# Editing an antibody against the flagellar repressor FlbT

The surface this antibody covered on FlbT, a bacterial repressor of flagellar biosynthesis, was made of helices and their neighboring loops. It mixed leucines and other nonpolar side chains with glutamates, glutamines and a tyrosine.

Target sequence: MPLKVRLKPSEKIVINGAVVTAGDSGATLVLHNKAALLRAKDIMQESDANTPAKRIYFMIMLMYLDPESKQDYMDRYMEFMMDMMSAVQLPPIKKSLSLIHLDVANGDLYRALKTCRAVMKLESELLEYEQTDVETKETAS

Starting antibody Fv: VH: QVQLVQSGAEVKKPGSSVKVSCKASGGPNIYSIDIWVRQAPGQGLEWMGRILQLLGTTNYAQKFQGRVTITADKSTTTAYMELSSLRSEDTAVYYCARLELLGGGRIRMDWGQGTLVTVSS VL: DIQMTQSPSTLSASVGDRVTITCRASQSIKNWLAWYQQKPGKAPKLLIYKASNLQSGVPSRFSGSGSGTEFTLTISSLQPDDFATYYCQQSYRGTHTFGQGTKLEIK

Predicted structure:
Amino acid sequence: MPLKVRLKPSEKIVINGAVVTAGDSGATLVLHNKAALLRAKDIMQESDANTPAKRIYFMIMLMYLDPESKQDYMDRYMEFMMDMMSAVQLPPIKKSLSLIHLDVANGDLYRALKTCRAVMKLESELLEYEQTDVETKETAS
Amino acid sequence: QVQLVQSGAEVKKPGSSVKVSCKASGGPNIYSIDIWVRQAPGQGLEWMGRILQLLGTTNYAQKFQGRVTITADKSTTTAYMELSSLRSEDTAVYYCARLELLGGGRIRMDWGQGTLVTVSS
Amino acid sequence: DIQMTQSPSTLSASVGDRVTITCRASQSIKNWLAWYQQKPGKAPKLLIYKASNLQSGVPSRFSGSGSGTEFTLTISSLQPDDFATYYCQQSYRGTHTFGQGTKLEIK
Repeated sequence: MPLKVRLKPSEKIVINGAVVTAGDSGATLVLHNKAALLRAKDIMQESDANTPAKRIYFMIMLMYLDPESKQDYMDRYMEFMMDMMSAVQLPPIKKSLSLIHLDVANGDLYRALKTCRAVMKLESELLEYEQTDVETKETAS
Repeated sequence: QVQLVQSGAEVKKPGSSVKVSCKASGGPNIYSIDIWVRQAPGQGLEWMGRILQLLGTTNYAQKFQGRVTITADKSTTTAYMELSSLRSEDTAVYYCARLELLGGGRIRMDWGQGTLVTVSS
Repeated sequence: DIQMTQSPSTLSASVGDRVTITCRASQSIKNWLAWYQQKPGKAPKLLIYKASNLQSGVPSRFSGSGSGTEFTLTISSLQPDDFATYYCQQSYRGTHTFGQGTKLEIK
């Protein structure tokens, strides 16, 4: 079955490494073949991969978008994932990591990315709980 | 559920240091915040500081800045609080606590049993 | 460090009473306030976090409200198990601060 992808006006998406921008009225794309696609909001820059879950996400994203270099990314992914699995005992997070790893092993990289975003959201919540929106703006004395 | 087991009571002389350990059951968790609080006899709770395991960063209350050091073992579930240049007013029960996020905005907080540190000459 | 002031310091009440404890911050802490209960010889117990979120396992007679600089803990119908000392704590900045505590005593 073809995949339909709806884009809002001027929305960007990456398809097989090509950046595609919808026109002023938006667009619906119909993909008749399997393709690696990721919306711009889900693309991570290397400089932003500065937490354990973000490093894992970044490697999976590179494997998904650049399959020709997949083995190099897979080796780095394995290192980060094994480190994180040894560092986390909280059952809901361990379950998510196991699901991510299973999806990577089965080649379902898009689903792996989706699960990894949930772990990244938990990381963000932890950092927010420790620091507030105004911590850097408040007078320290 | 996590249990926190603290090291035993200590008697110290003024000018010395004390290092209290706090071991969490169930192994390491980099998605935790380890918190240290003390309570002098008959007094209220006093927040000393914390370590955010994810980043390895620490924050200390201004009162203890320069005397307190909070650390954690990289490969274990043990956190440490060291207080230097002890005075008689540092006599207190020292508690560790661990805060963990469960997702969906929910949290879990567990407390150690407390460690009595007595400072006397 | 942000100062937290609780009132009253001591509160006498009877079983069944509605009680209210107030906590004031020296500057806005938005909703980053927690309430703790402590009984003699025991570690504190978290009751409320982020001003109004009831911690799992805490009876529904406990509630929290407020934002900014003024916060309230309410016990709607006091039970014998509720006689304890209560502390507020801010976590708005990287350092945290407890209030001085409110001892809730049986009348």

All structures and binding outcomes here were computed predictions, not measurements. A script chose the edits, and each trial applied them to the best design so far, called the template. Residues are numbered sequentially along each chain, not by an antibody scheme.

## Trial 1: heavy-chain L to M at position 54; light-chain H to R at position 96

Heavy-chain L54 rested against target P52, L126 and L127, while light-chain H96 only grazed target E130. Once both edits were introduced, the antibody became a tighter predicted binder and the new template.

M54 kept those neighbors and added target T51 and E123, and R96 formed a salt bridge with E130. Pairing that acid with a long, positive side chain plausibly helped, though this trial could not separate the edits.

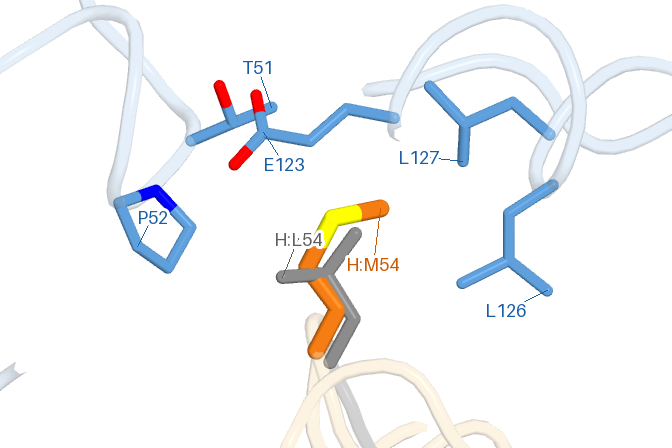
Heavy-chain L to M at position 54 near target T51, P52, E123, L126 and L127, with the old side chain gray, the new one orange and target residues blue. The close-ups each come from a single predicted structure, whose polar contacts are dashed; the discussion ignores those that don't recur across predictions.

## Trial 2: light-chain W to K at position 32

W32 lay against target Y129 and Q131, hydrogen bonding to the latter. The predicted call was no difference, so the template stayed.

K32 still touched Q131, and light-chain K50 now met Y129, perhaps compensating for the missing ring.

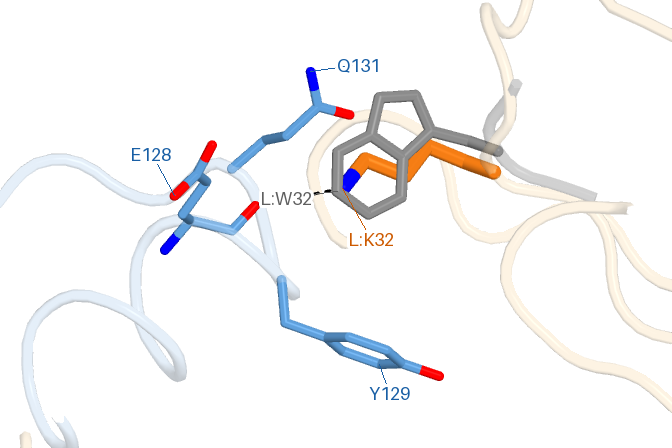
Light-chain W to K at position 32, beside target E128, Y129 and Q131.

## Trial 3: heavy-chain Y to R at position 31 and M to D at position 54; light-chain Y to M at position 49

Heavy-chain Y31 nestled among target M84, V88, I93, V119 and L126 and hydrogen bonded to E123, which M54 also touched. Light-chain Y49, in the framework, brushed target Y129. With these edits, the modeled antibody appeared to bind far less tightly.

No reliable placement emerged. Putting two charges against largely nonpolar surface was a likely cause.

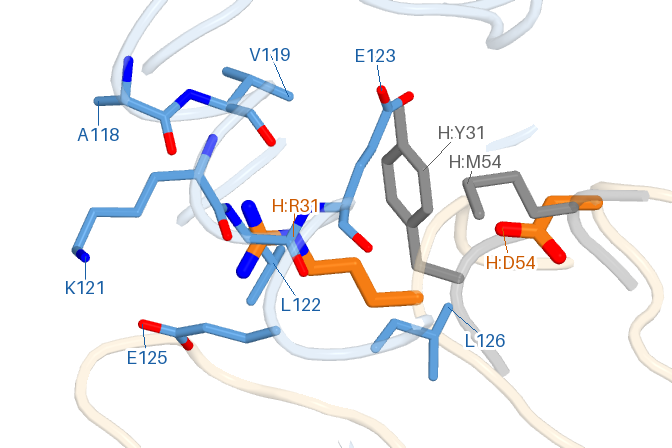
Heavy-chain Y to R at position 31 and M to D at position 54, overlaid on the template's pose near target V119, L122, E123 and L126.

## Trial 4: heavy-chain Y to F at position 31, G to H at position 103 and I to L at position 107

Y31 bonded to target E123, G103 skimmed target L122 and E125, and I107 leaned on target Y129. When modeled, the combination appeared to impair binding.

F31 kept much of the packing but lacked the hydroxyl for E123. H103 found no lasting partner, and L107 still met Y129. The lost hydrogen bond was a reasonable but unproven suspect.

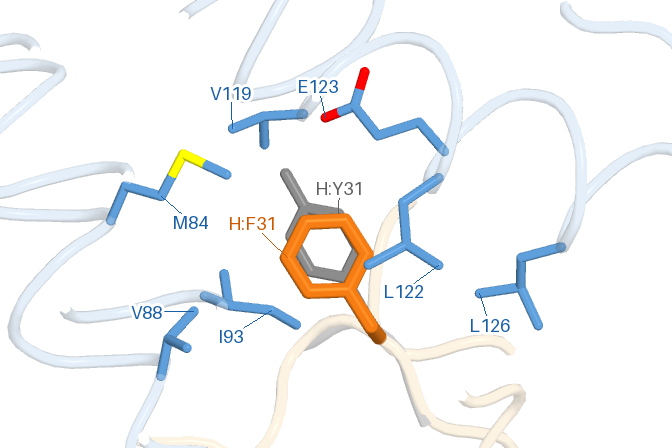
Heavy-chain Y to F at position 31, among target M84, V88, I93 and E123.

## Trial 5: light-chain R to K at position 93

R93 hydrogen bonded to target Q131 through its backbone. Predicted binding after the edit was the same, and the template was unchanged.

K93 made the same bond, which probably depended little on the side chain.

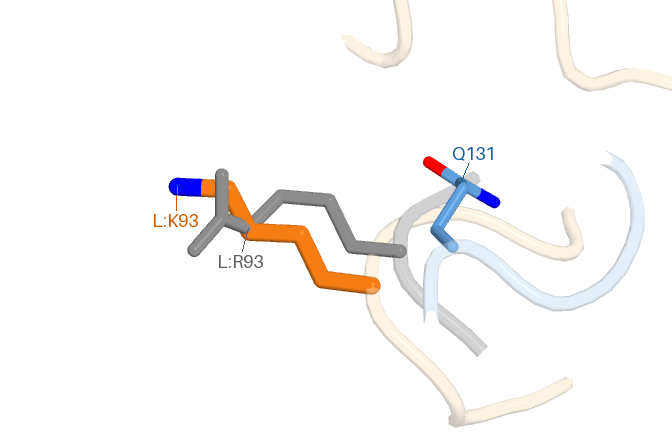
Light-chain R to K at position 93, beside target Q131.

## Trial 6: heavy-chain L to G at position 52 and G to D at position 105; light-chain S to K at position 91

Heavy-chain L52 contacted target L126 and T132, G105 grazed target E125, and the light-chain S91 backbone bonded to target Q131. This variant was expected to bind less avidly than the template.

The new residues made little contact, and light-chain positions 32, 91 and 93 lost their hydrogen bonds to Q131. Either that loss or the missing leucine could have been responsible.

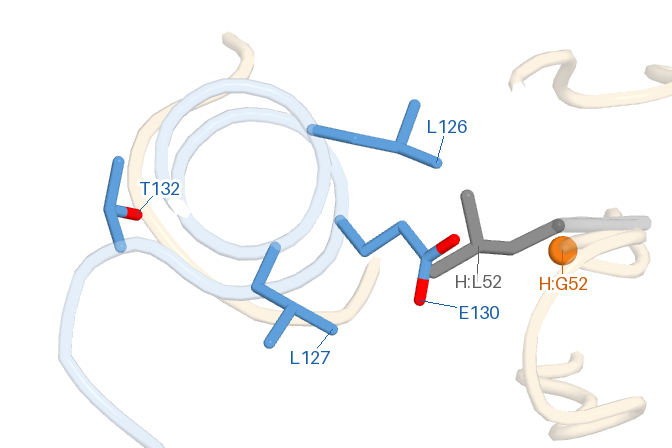
Heavy-chain L to G at position 52, near target L126, E130 and T132.

## Trial 7: light-chain R to A at position 96

R96 formed a salt bridge with target E130. Once alanine replaced it, the antibody became a weaker binder in the prediction.

A96 made no stable contact. As a lone edit, this supported the idea that the charge pair contributed to the gain in trial 1.

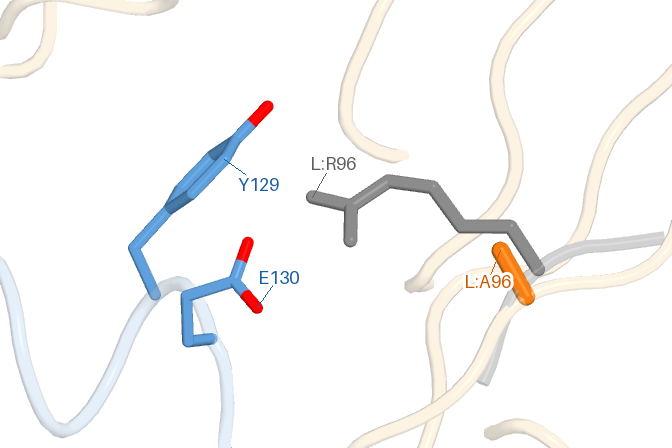
Light-chain R to A at position 96, beside target Y129 and E130.

## Trial 8: heavy-chain G to L at position 27, Y to T at position 31 and G to R at position 103

G27 brushed target Q89, Y31 filled the patch between target M84 and L126, and G103 skimmed target L122 and E125. The computed verdict was worse.

T31 reached only L126, while L27 and R103 found no steady partners. The antibody shifted, and heavy-chain P28 left target A87 and Q89. Threonine may have been too small to replace the ring.

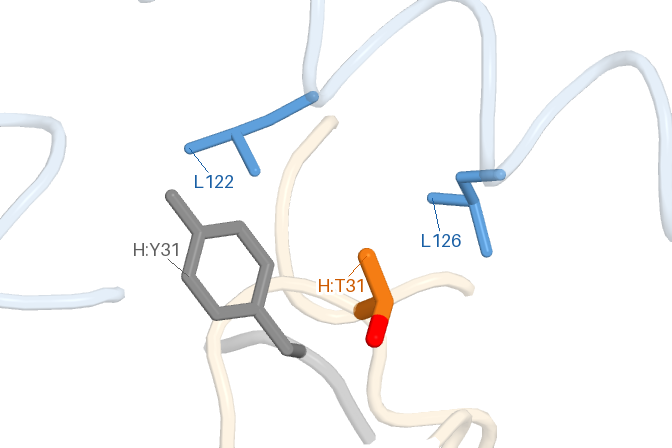
Heavy-chain Y to T at position 31 near target L122 and L126, with the template overlaid on the new pose.

## Trial 9: heavy-chain I to Y at position 30, I to V at position 33 and I to L at position 107

On the target, P52, A87 and V88 cradled heavy-chain I30, L126 and E130 met I33, and Y129 met I107. With these edits, the antibody was predicted to bind much less tightly.

Y30 gained a hydrogen bond to target D83 and L107 kept Y129, but V33 lost L126, and heavy-chain P28 let go of target Q89. A bulky ring may have disturbed the loop while the shorter valine thinned the packing.

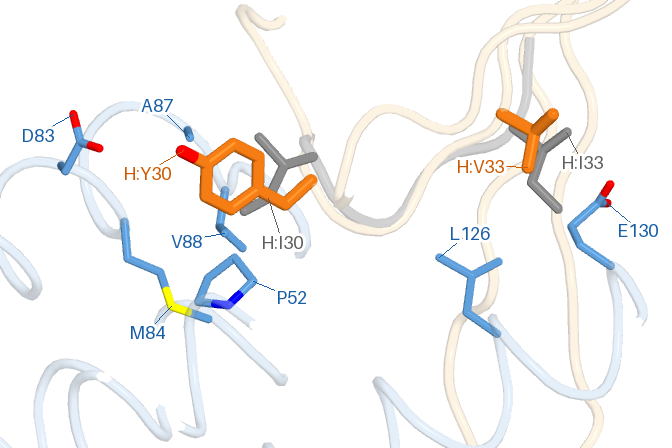
Heavy-chain I to Y at position 30 and I to V at position 33, near target P52, D83, A87, L126 and E130.

## Trial 10: heavy-chain R to P at position 108; light-chain S to T at position 91

Heavy-chain R108 scarcely reached target L90, and light-chain S91 made its backbone bond to target Q131. Modeling this pair suggested severely impaired binding.

The complex had no dependable pose, so contacts could not explain the result. Proline may have distorted the third heavy-chain loop, or branched threonine may have crowded its neighbors.

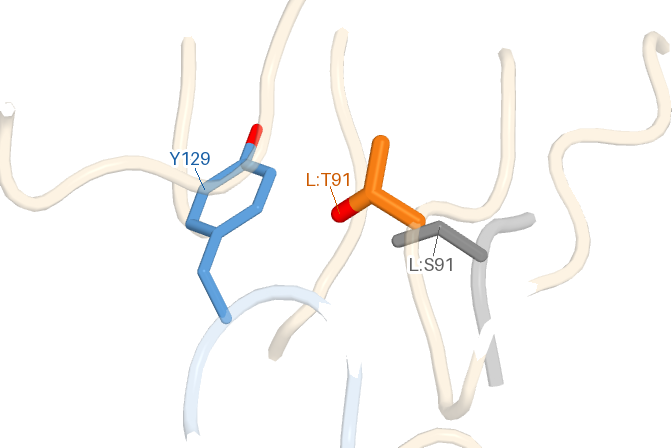
Light-chain S to T at position 91, overlaid on the template's pose near target Y129.

## Trial 11: heavy-chain P to A at position 28 and L to I at position 55; light-chain Y to S at position 92

Heavy-chain P28 sat against target A87 and Q89, L55 touched target L127 and V134, and light-chain Y92 grazed target Q131. Computed binding after these edits was far weaker.

The antibody could not be placed with confidence, leaving the cause unclear. Losing proline's rigidity was one possibility.

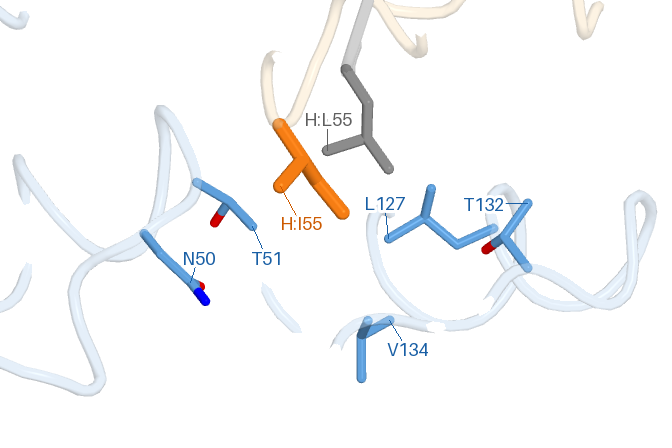
Heavy-chain L to I at position 55, near target T51, L127 and V134.

## Trial 12: heavy-chain Y to S at position 31 and L to N at position 52; light-chain G to S at position 94

Heavy-chain Y31 and L52 both covered target L126 and nearby surface, while light-chain G94 brushed target E130 and Q131. The variant was expected to bind far less avidly than the template.

No trustworthy pose was found. Smaller, polar side chains probably suited this greasy surface poorly.

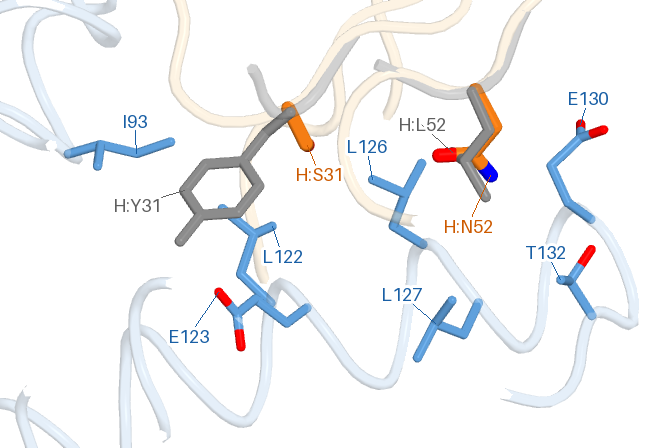
Heavy-chain Y to S at position 31 and L to N at position 52, overlaid on the template's pose near target I93, E123, L126 and T132.

## Trial 13: heavy-chain I to Y at position 30 and I to A at position 33

I30 touched target P52, A87 and V88, and I33 touched target L126 and E130. Once both were replaced, the antibody became a much weaker predicted binder.

As in trial 9, Y30 bonded to target D83, position 33 lost L126, and heavy-chain P28 lost its packing against target Q89. The repeat suggested that one or both isoleucines mattered more than the added hydrogen bond.

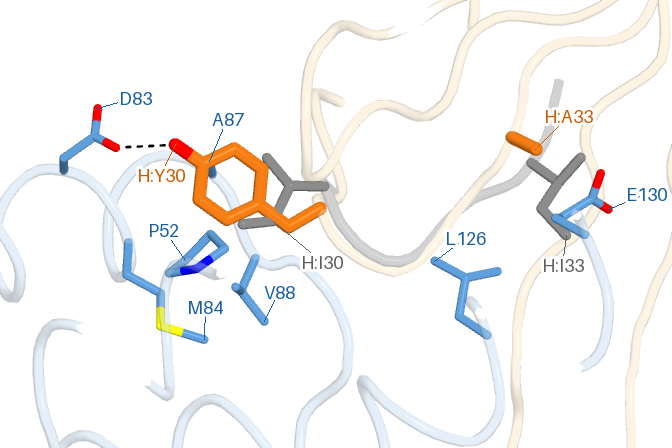
Heavy-chain I to Y at position 30 and I to A at position 33, near target P52, D83, A87, L126 and E130.

## Trial 14: heavy-chain N to D at position 29

N29 shared a backbone-to-backbone hydrogen bond with target A87. The predicted call for this edit was worse.

D29 only grazed A87, and the backbone bond between heavy-chain P28 and target Q89 also disappeared. Aspartate is about the size of asparagine, so its charge may have unsettled the loop.

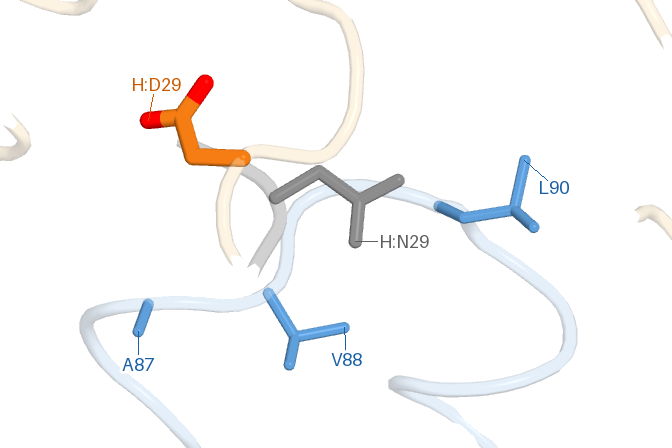
Heavy-chain N to D at position 29, beside target A87, V88 and L90.

## Trial 15: heavy-chain R to K at position 50; light-chain Y to F at position 92

Heavy-chain R50 formed a salt bridge with target E130, and light-chain Y92 skimmed target Q131. With both edits, the modeled antibody appeared to bind less tightly.

K50 and F92 preserved those contacts, which left no direct explanation. Nearby, heavy-chain M54 lost target L126 and L55 lost target L127, hinting at looser packing.

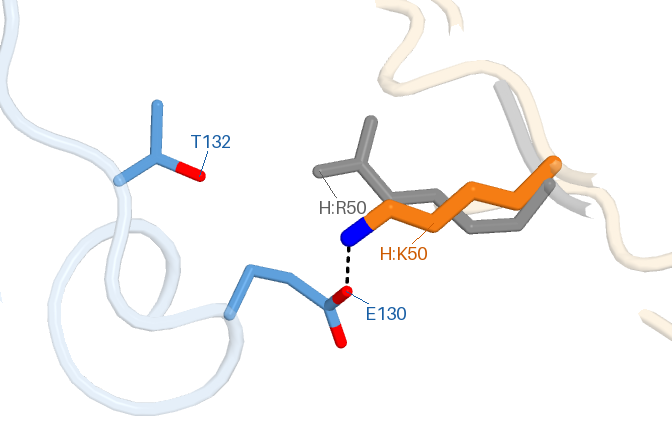
Heavy-chain R to K at position 50, beside target E130 and T132.

## Trial 16: heavy-chain G to L at position 103; light-chain S to N at position 91 and R to K at position 93

Heavy-chain G103 hardly reached target L122 and E125, while light-chain S91 and R93 made backbone bonds to target Q131. Modeled together, the edits appeared to enhance binding, and all three entered the template.

L103 settled against target P92, L122 and L126, a nonpolar patch that histidine and arginine had not engaged. N91 met target Y129 and hydrogen bonded to its backbone, and both Q131 bonds survived. Since K93 alone had been neutral, the gain probably came from L103, N91 or both.

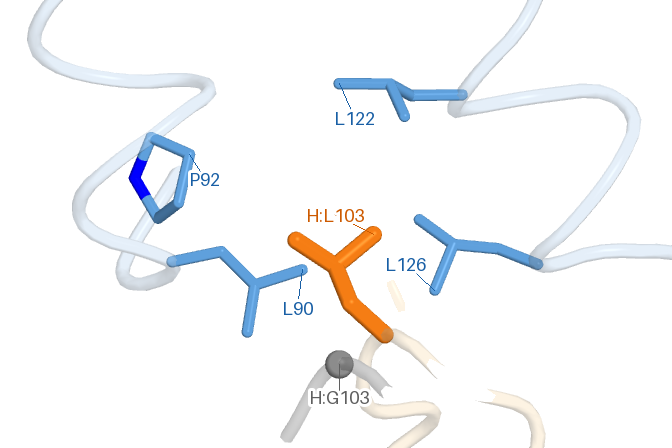
Heavy-chain G to L at position 103 near target L90, P92, L122 and L126, with the earlier template overlaid on the new pose.

## Trial 17: heavy-chain M to A at position 54

In this template, M54 touched target P52, E123 and L127. Predicted binding after the edit was stronger, and alanine was kept.

A54 touched only P52. Heavy-chain L55 traded target L127 for T51, and heavy-chain Y31 lost target V88 and I93. These contacts did not explain the gain, though a smaller side chain may have let the loop settle more comfortably.

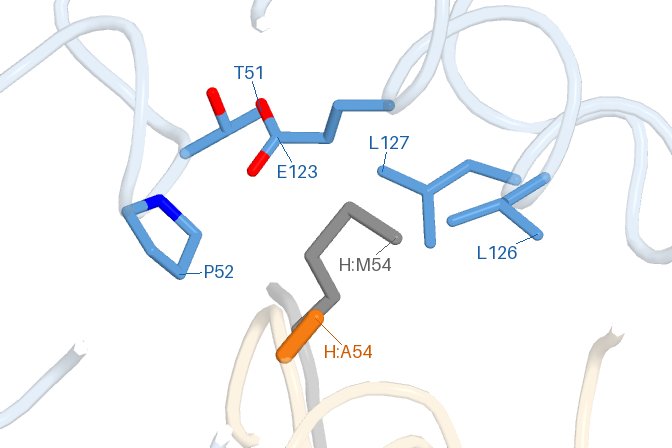
Heavy-chain M to A at position 54, near target T51, P52, E123 and L127.

## The final design

The best design came from trial 17 and was predicted to bind far better than the start. It carried heavy-chain A54 and L103 with light-chain N91, K93 and R96.

Final sequence: VH: QVQLVQSGAEVKKPGSSVKVSCKASGGPNIYSIDIWVRQAPGQGLEWMGRILQALGTTNYAQKFQGRVTITADKSTTTAYMELSSLRSEDTAVYYCARLELLLGGRIRMDWGQGTLVTVSS VL: DIQMTQSPSTLSASVGDRVTITCRASQSIKNWLAWYQQKPGKAPKLLIYKASNLQSGVPSRFSGSGSGTEFTLTISSLQPDDFATYYCQQNYKGTRTFGQGTKLEIK

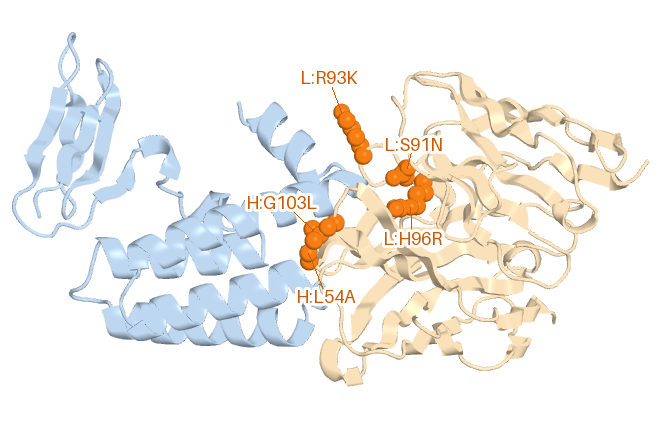
The whole final complex, with the target pale blue, the antibody pale orange and side chains that differ from the start as orange spheres.

## What FlbT wants from a binder

The predictions favored nonpolar cover for the target surface around L122 and L126, with leucine at heavy-chain position 103 and tyrosine at 31, whose hydroxyl also reached target E123. They favored keeping heavy-chain P28, N29 and I30 along target A87 to Q89, and I33 and L52 near target E130. Of these, only N29 was tested alone. At heavy-chain position 54, small alanine was preferred to methionine.

At the polar end, the predictions favored arginines at light-chain position 96 and, less certainly, heavy-chain position 50, both paired with target E130. Target Q131 took backbone hydrogen bonds from light-chain positions 91 and 93, while target Y129 was enclosed by heavy-chain L99, L101 and I107 and light-chain N91. Light-chain positions 32 and 93 tolerated lysine.

Designs fared worse in the predictions when they put charged or small polar residues on the nonpolar patch, enlarged heavy-chain position 30 while shrinking 33, placed an acid at heavy-chain position 29, or removed the light-chain salt bridge to target E130.